Designing a minibinder for a ferritin/DPS domain-containing protein

The target is a ferritin/DPS domain-containing protein with this sequence: MSESGVDTSKKVAHELSKVLADSFTVYQKTHGYHWNVRGPNFRGLHLLLEEQYNEIWTSIDEIAERIRALDQFAPMGNGALGNLTSIKDGDPTLSAPDMLKDLVDGHETAIATLKAAAKVADEAGDLSTADLCTVRITAHEKHRWMLKASLSA

The starting minibinder, which serves as the first template, is: SESVYERQDRAARRMAEEDGDEDAEFLLYMIQLMQRKGLSDRDLIRYLANGTNPAAKELSRLARQ

Predicted starting complex, target first:
Amino acid sequence: MSESGVDTSKKVAHELSKVLADSFTVYQKTHGYHWNVRGPNFRGLHLLLEEQYNEIWTSIDEIAERIRALDQFAPMGNGALGNLTSIKDGDPTLSAPDMLKDLVDGHETAIATLKAAAKVADEAGDLSTADLCTVRITAHEKHRWMLKASLSA
Amino acid sequence: SESVYERQDRAARRMAEEDGDEDAEFLLYMIQLMQRKGLSDRDLIRYLANGTNPAAKELSRLARQ
């Protein structure tokens, strides 16, 4: 049983809007922790977080433009994005290990949201959106692995 | 003669490839990143010395030879 093309696109775009909000939040937390991290591993963490927020930043445009390609407006603004994400703001006063754990949690949430979006896209026959989500899952899994590896270092 | 970065890149690469050591793979990434960013041999040695996993300890040991 299929829905109308407009209804299907709206469902996929809604899932992508949650992905966009998660991505923006993890980006901002990664960038903010890059500013605020302290401790004996500062130089390594400072550089790692910079690499990560730049990668995430470039993905945001791709996600938002896919929403537009589905003929839906991409959400914008701190309020709208904050309402769509379940990832909480960062805390600049955390220790470096706790900042890393907080980012790991953020990536895990983003991965879960991406998996849900991929499932909705696949069911809708939107292979391009499902592929985008899969590519983003791989990237977030790599970021998560490196953050966990930094905790073990 | 070989620089500290060249030695550590080779050692980390061997550990990652031959042993499948994911910590060594991460450390190889960090060695290459720190080198690309122009950090000194001393900066690299200090970074590795702060590591607690077996790969970081071995790379730290080799860096001090």

All structures and binding effects described here are computed, and it would take experiments to confirm them.

What does Y29F do to the binder, whose Y29 lies in helix 2 against the target's M146? The design is predicted to bind far more weakly, and the template is unchanged. No reliable bound arrangement emerges. Only a hydroxyl is removed, which suggests that this group matters, though the contacts do not show why.

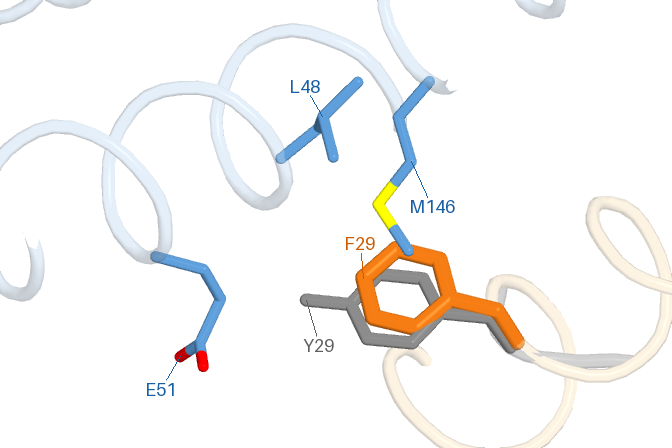
Y29F overlaid on the template's pose near target L48, E51 and M146, with the old side chain gray, the new one orange and target residues blue. Only one of the repeated predictions is pictured each time, with dashes for its possible hydrogen bonds; the text follows the consensus of the predictions, so the two can differ.

How does Y29A+G51K fare, removing the ring beside target M146 and replacing a loop glycine that grazes target A153? It ranks worse and is set aside. Its placement on the target is uncertain. Losing the ring may cost packing, and lysine may restrict the loop, but the two effects cannot be separated.

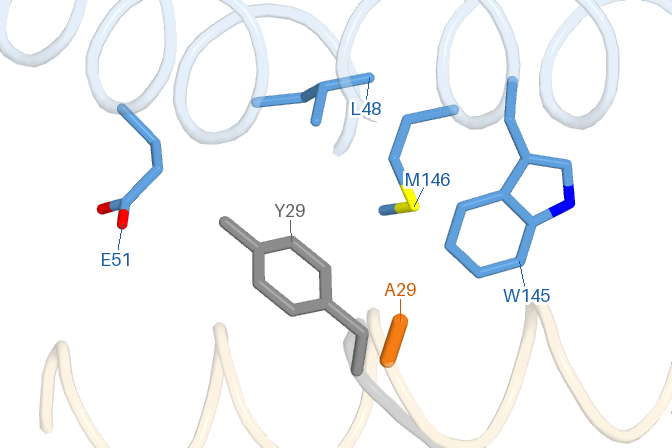
Y29A beside target L48, E51, W145 and M146.

What about M34F+N53S, where M34 in helix 2 only brushes target L47 and the loop residue N53 lightly touches target S152 and A153? This design is predicted to bind better and becomes the template. F34 rests against target R43, G44 and L47, while S53 keeps the light contacts. Elsewhere, binder D23 gains a hydrogen bond to target S152, binder F26 and T52 engage target A153, and binder N50 loses its hydrogen bond to target N41. The ring plausibly fills space left open by the tiny G44, although either mutation could contribute.

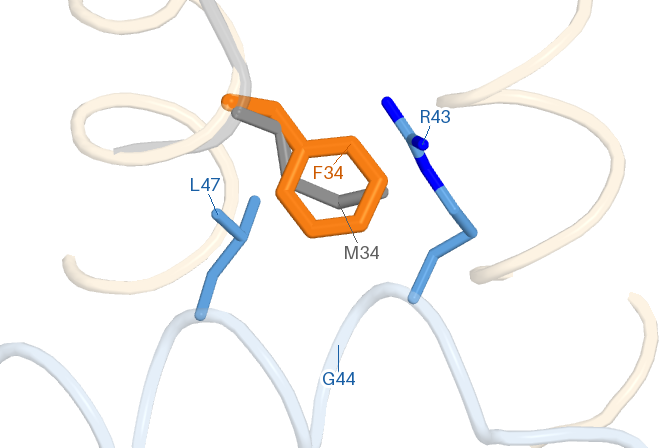
M34F beside target R43, G44 and L47.

What happens with S53I, at the serine that skims target S152 and A153? It is predicted to destabilize the complex greatly, so serine stays. With no dependable model of the complex, the cause is uncertain, but a bulky, branched side chain may fit this loop poorly.

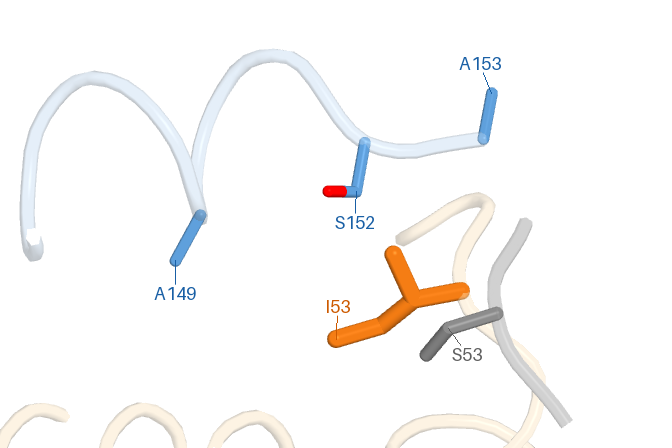
S53I beside target A149, S152 and A153.

How does helix 2 respond to E25Y+L33Y, when E25 leans on target W145 and L33 on target L47 and E51? The design ranks far worse, and neither mutation is kept. It has no convincing bound position. The rings may crowd surfaces already covered by slimmer side chains, though either one could be responsible.

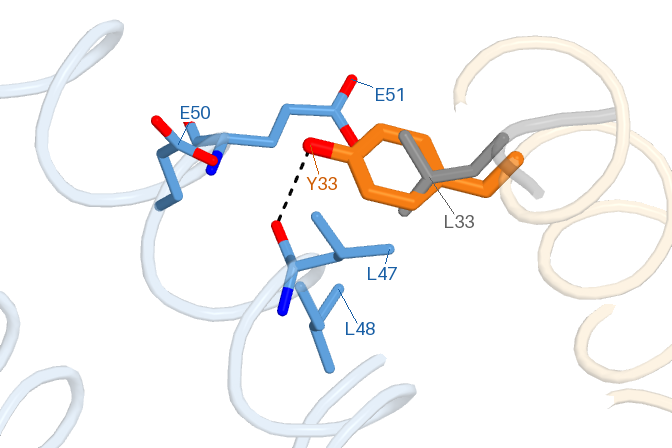
L33Y beside target L47, L48, E50 and E51.

What comes of T52H, given that this loop threonine hydrogen-bonds to the backbone of target S152 and A153? Predicted binding is about the same, and the template keeps T52. Histidine loses the side-chain hydrogen bonds but retains a backbone-to-backbone bond with target A153, and binder S53 settles against that same residue. The backbone link, which needs no particular side chain, may be what matters here.

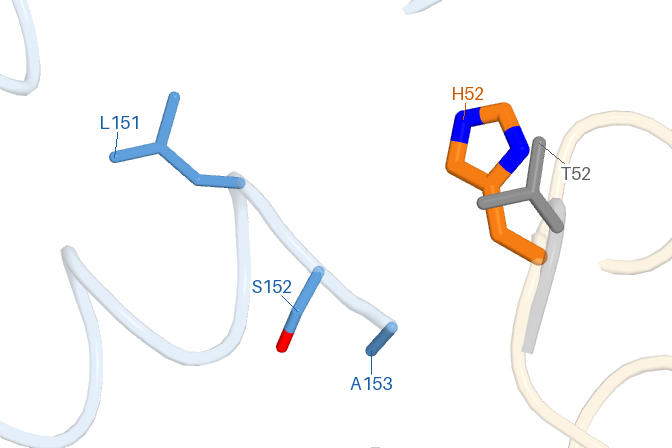
T52H beside target L151, S152 and A153.

What does L33R bring to the position that contacts target L47 and E51? The design is predicted to bind much worse, so leucine remains. Arginine could in principle pair with E51, yet no trustworthy complex forms in the model. Together with the tyrosine result, this suggests that the site favors a compact, nonpolar side chain.

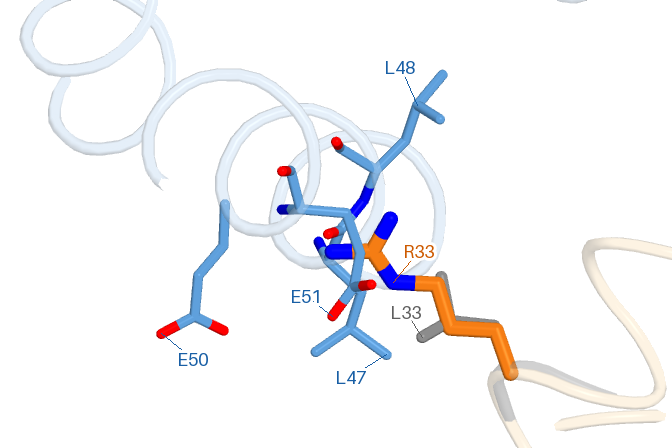
L33R overlaid on the template's pose near target L47, L48, E50 and E51.

What follows from L39E+D43E, where the loop residue L39 rests on target L47 and D43 in helix 3 now only grazes target R43? The pair is predicted to stabilize the complex, and this design becomes the template. E39 keeps the L47 contact and adds packing and a salt bridge with R43, which binder E43 still only brushes. Binder K37 gains a salt bridge to target E50, binder N50 regains its bond to target N41, and binder D23 loses its bond to target S152. Glutamate may suit position 39 because its carbon stem can lie along leucine while its tip meets arginine, but neither mutation is tested alone.

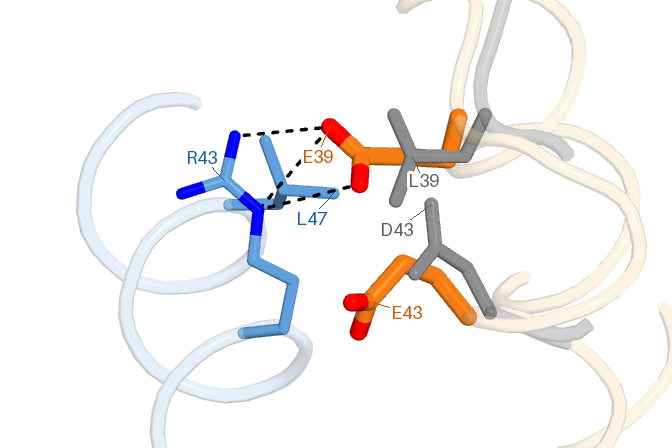
L39E+D43E beside target R43 and L47.

Where does Q32E+S53N lead, with Q32 in helix 2 making no lasting target contact and S53 just reaching target A153? The design ranks far worse and is dropped. The new residues have much the same contacts as the old, but the binder shifts, separating its E25 from target W145 and its F26 from target A153. The added charge or the larger loop residue could be responsible. Asparagine was present in the starting design, and the contacts do not settle the cause.

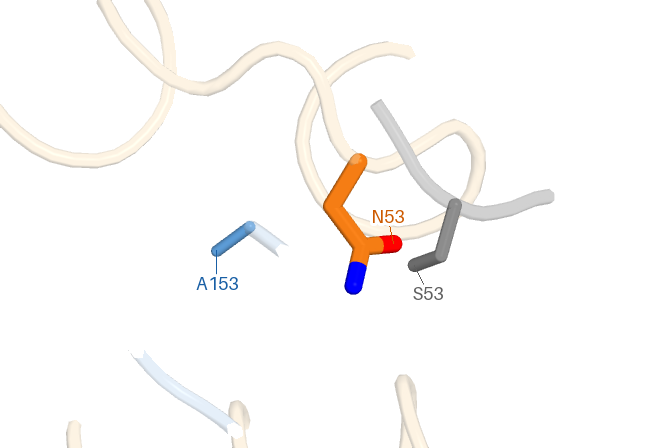
S53N beside target A153.

What is the effect of E39Q, which neutralizes the glutamate that touches target L47 and forms a salt bridge with target R43? The design ranks about level with the template, which retains E39. Glutamine keeps the L47 contact but lets go of R43, and binder N50 loses its bond to target N41. The salt bridge therefore seems dispensable, at least when a side chain of similar shape remains.

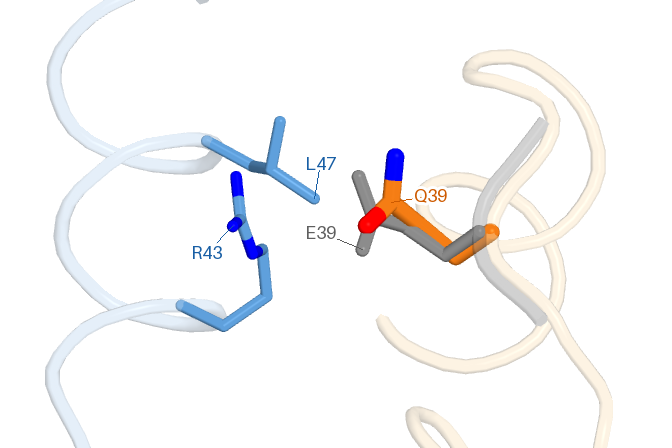
E39Q beside target R43 and L47.

How does F26A+Y47S turn out, when F26 in helix 2 nestles among target W145, M146, A149, S150 and A153, and Y47 in helix 3 covers target G44? It is predicted to bind far more weakly, and both rings stay. The binder finds no well-defined position. Small side chains probably leave gaps at these contacts, though the share of each mutation is unknown.

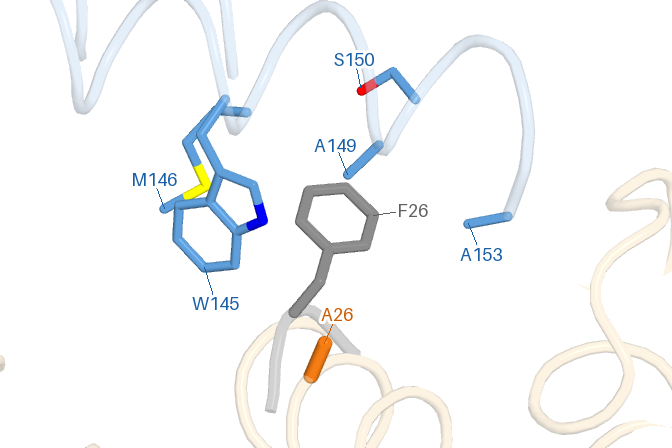
F26A overlaid on the template's pose near target W145, M146, A149, S150 and A153.

What about L33Y+K37L, with L33 against target L47 and E51, and K37, also in helix 2, touching target L47 and forming salt bridges to target E50 and E51? This design ranks far worse, leaving the template as it is. Its binding mode is unresolved. Leucine cannot replace lysine's charge pairing, and tyrosine may again crowd position 33, but L33Y has never been tried by itself.

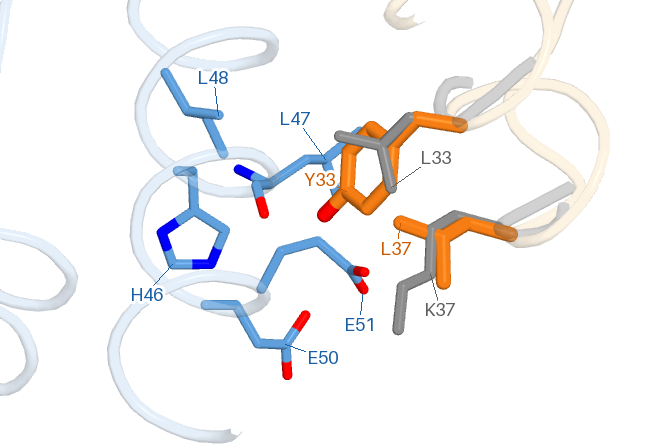
L33Y+K37L overlaid on the template's pose near target H46, L47, L48, E50 and E51.

What happens when R36F+E39A replaces the helix 2 arginine paired with target E51 and the glutamate that contacts target R43 and L47? The mutations are predicted to destabilize the complex severely and are discarded. No reliable interface is modelled. Since E39Q changed little, the loss of charge at 39 is an unlikely explanation by itself. Losing R36's salt bridge or the packing at 39 seems more plausible.

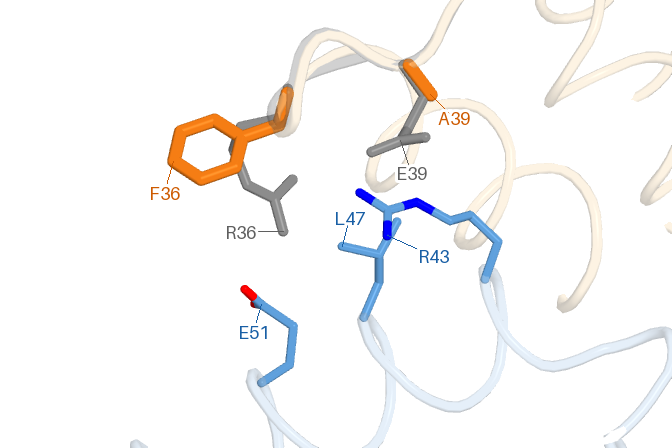
R36F+E39A overlaid on the template's pose near target R43, L47 and E51.

How does E39W affect that same loop contact with target R43 and L47? The design is predicted to bind much worse, so E39 stays. The model cannot place the binder with any certainty. Leucine, glutamate and glutamine are all accommodated here, so tryptophan is probably too bulky.

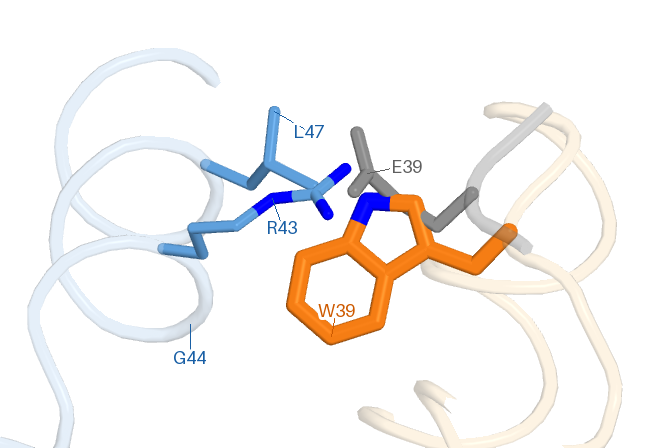
E39W beside target R43, G44 and L47.

What does D23M do in helix 2, where the aspartate currently has no steady contact with the target? It is predicted to bind more tightly, and this design becomes the template. M23 lies across target A149, S152 and A153. Binder E22 now touches and hydrogen-bonds to target W145, and binder E43 sits closer against target R43, while binder F26 gives up target A153. A long, flexible, nonpolar side chain likely covers these small residues better than a short, charged one.

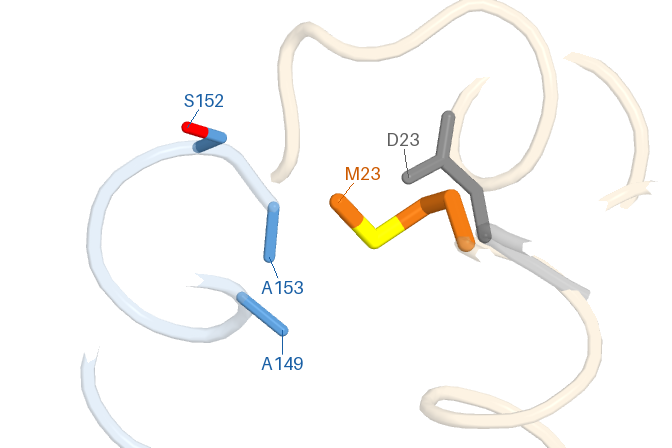
D23M beside target A149, S152 and A153.

What results from E22K+F26M, where E22 touches and hydrogen-bonds to target W145, and F26 sits among target W145, M146, A149 and S150? The design ranks far worse and is not carried forward. No dependable bound structure emerges. Lysine cannot accept a hydrogen bond as glutamate does, and methionine lacks phenylalanine's broad, flat face, so either change could explain the result.

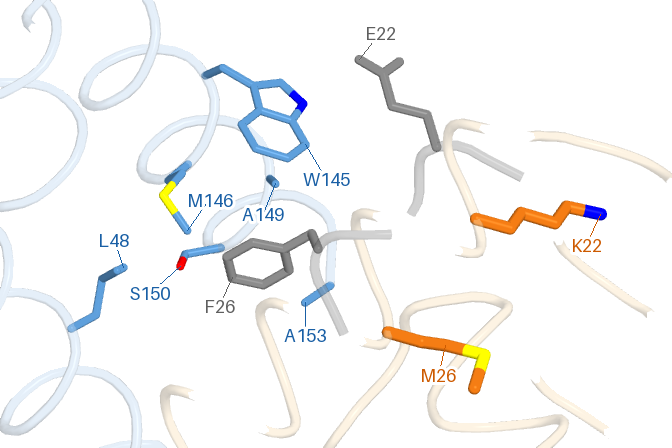
E22K+F26M overlaid on the template's pose near target L48, W145, M146, A149, S150 and A153.

The best design overall carries D23M+M34F+L39E+D43E+N53S. It is predicted to bind far better than the starting design, and its interface is modelled with confidence.

Its sequence is: SESVYERQDRAARRMAEEDGDEMAEFLLYMIQLFQRKGESDRELIRYLANGTSPAAKELSRLARQ

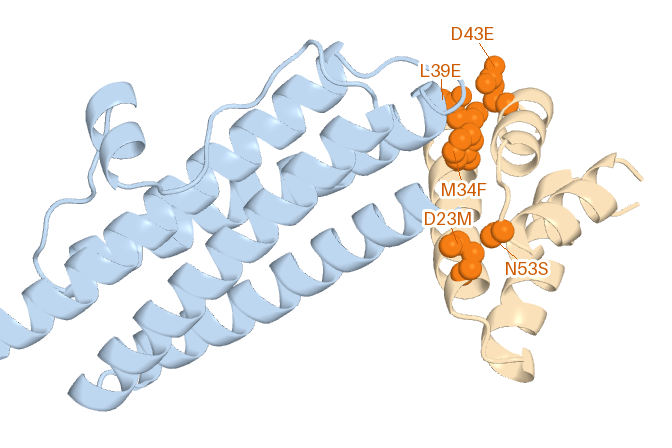
The whole final complex, with the target pale blue, the binder pale orange and side chains that differ from the start as orange spheres.

The predictions favor a binder whose helix 2 covers two neighboring patches on the target. At the patch running from target W145 to A153, they favor methionine at binder position 23 and tyrosine at 29, each supported by a single mutation. Binder F26 sits in the middle of this patch, with E22 and E25 against target W145, though these were only changed in pairs. At the patch around target G44, L47 and L48, the favored design places a compact leucine at 33, along with M30, F34 and Y47.

Around these contacts, the favored binder offers positive R36 and K37 to target E50 and E51, and negative E39 and E43 to target R43. At binder position 39, moderate size appears to matter more than charge. Binder N50 hydrogen-bonds to the backbone of target P40, and binder positions 52 and 53 meet target A153 through their backbones, with threonine or histidine acceptable at 52 and a small serine preferred at 53.

The predictions argue against removing the hydroxyl of binder Y29 and against arginine at 33, tryptophan at 39 or isoleucine at 53. With less certainty, because the mutations came in pairs, they also discourage tyrosine at 33, replacing the rings at 26 and 47, and giving up the positive charges at 36 and 37.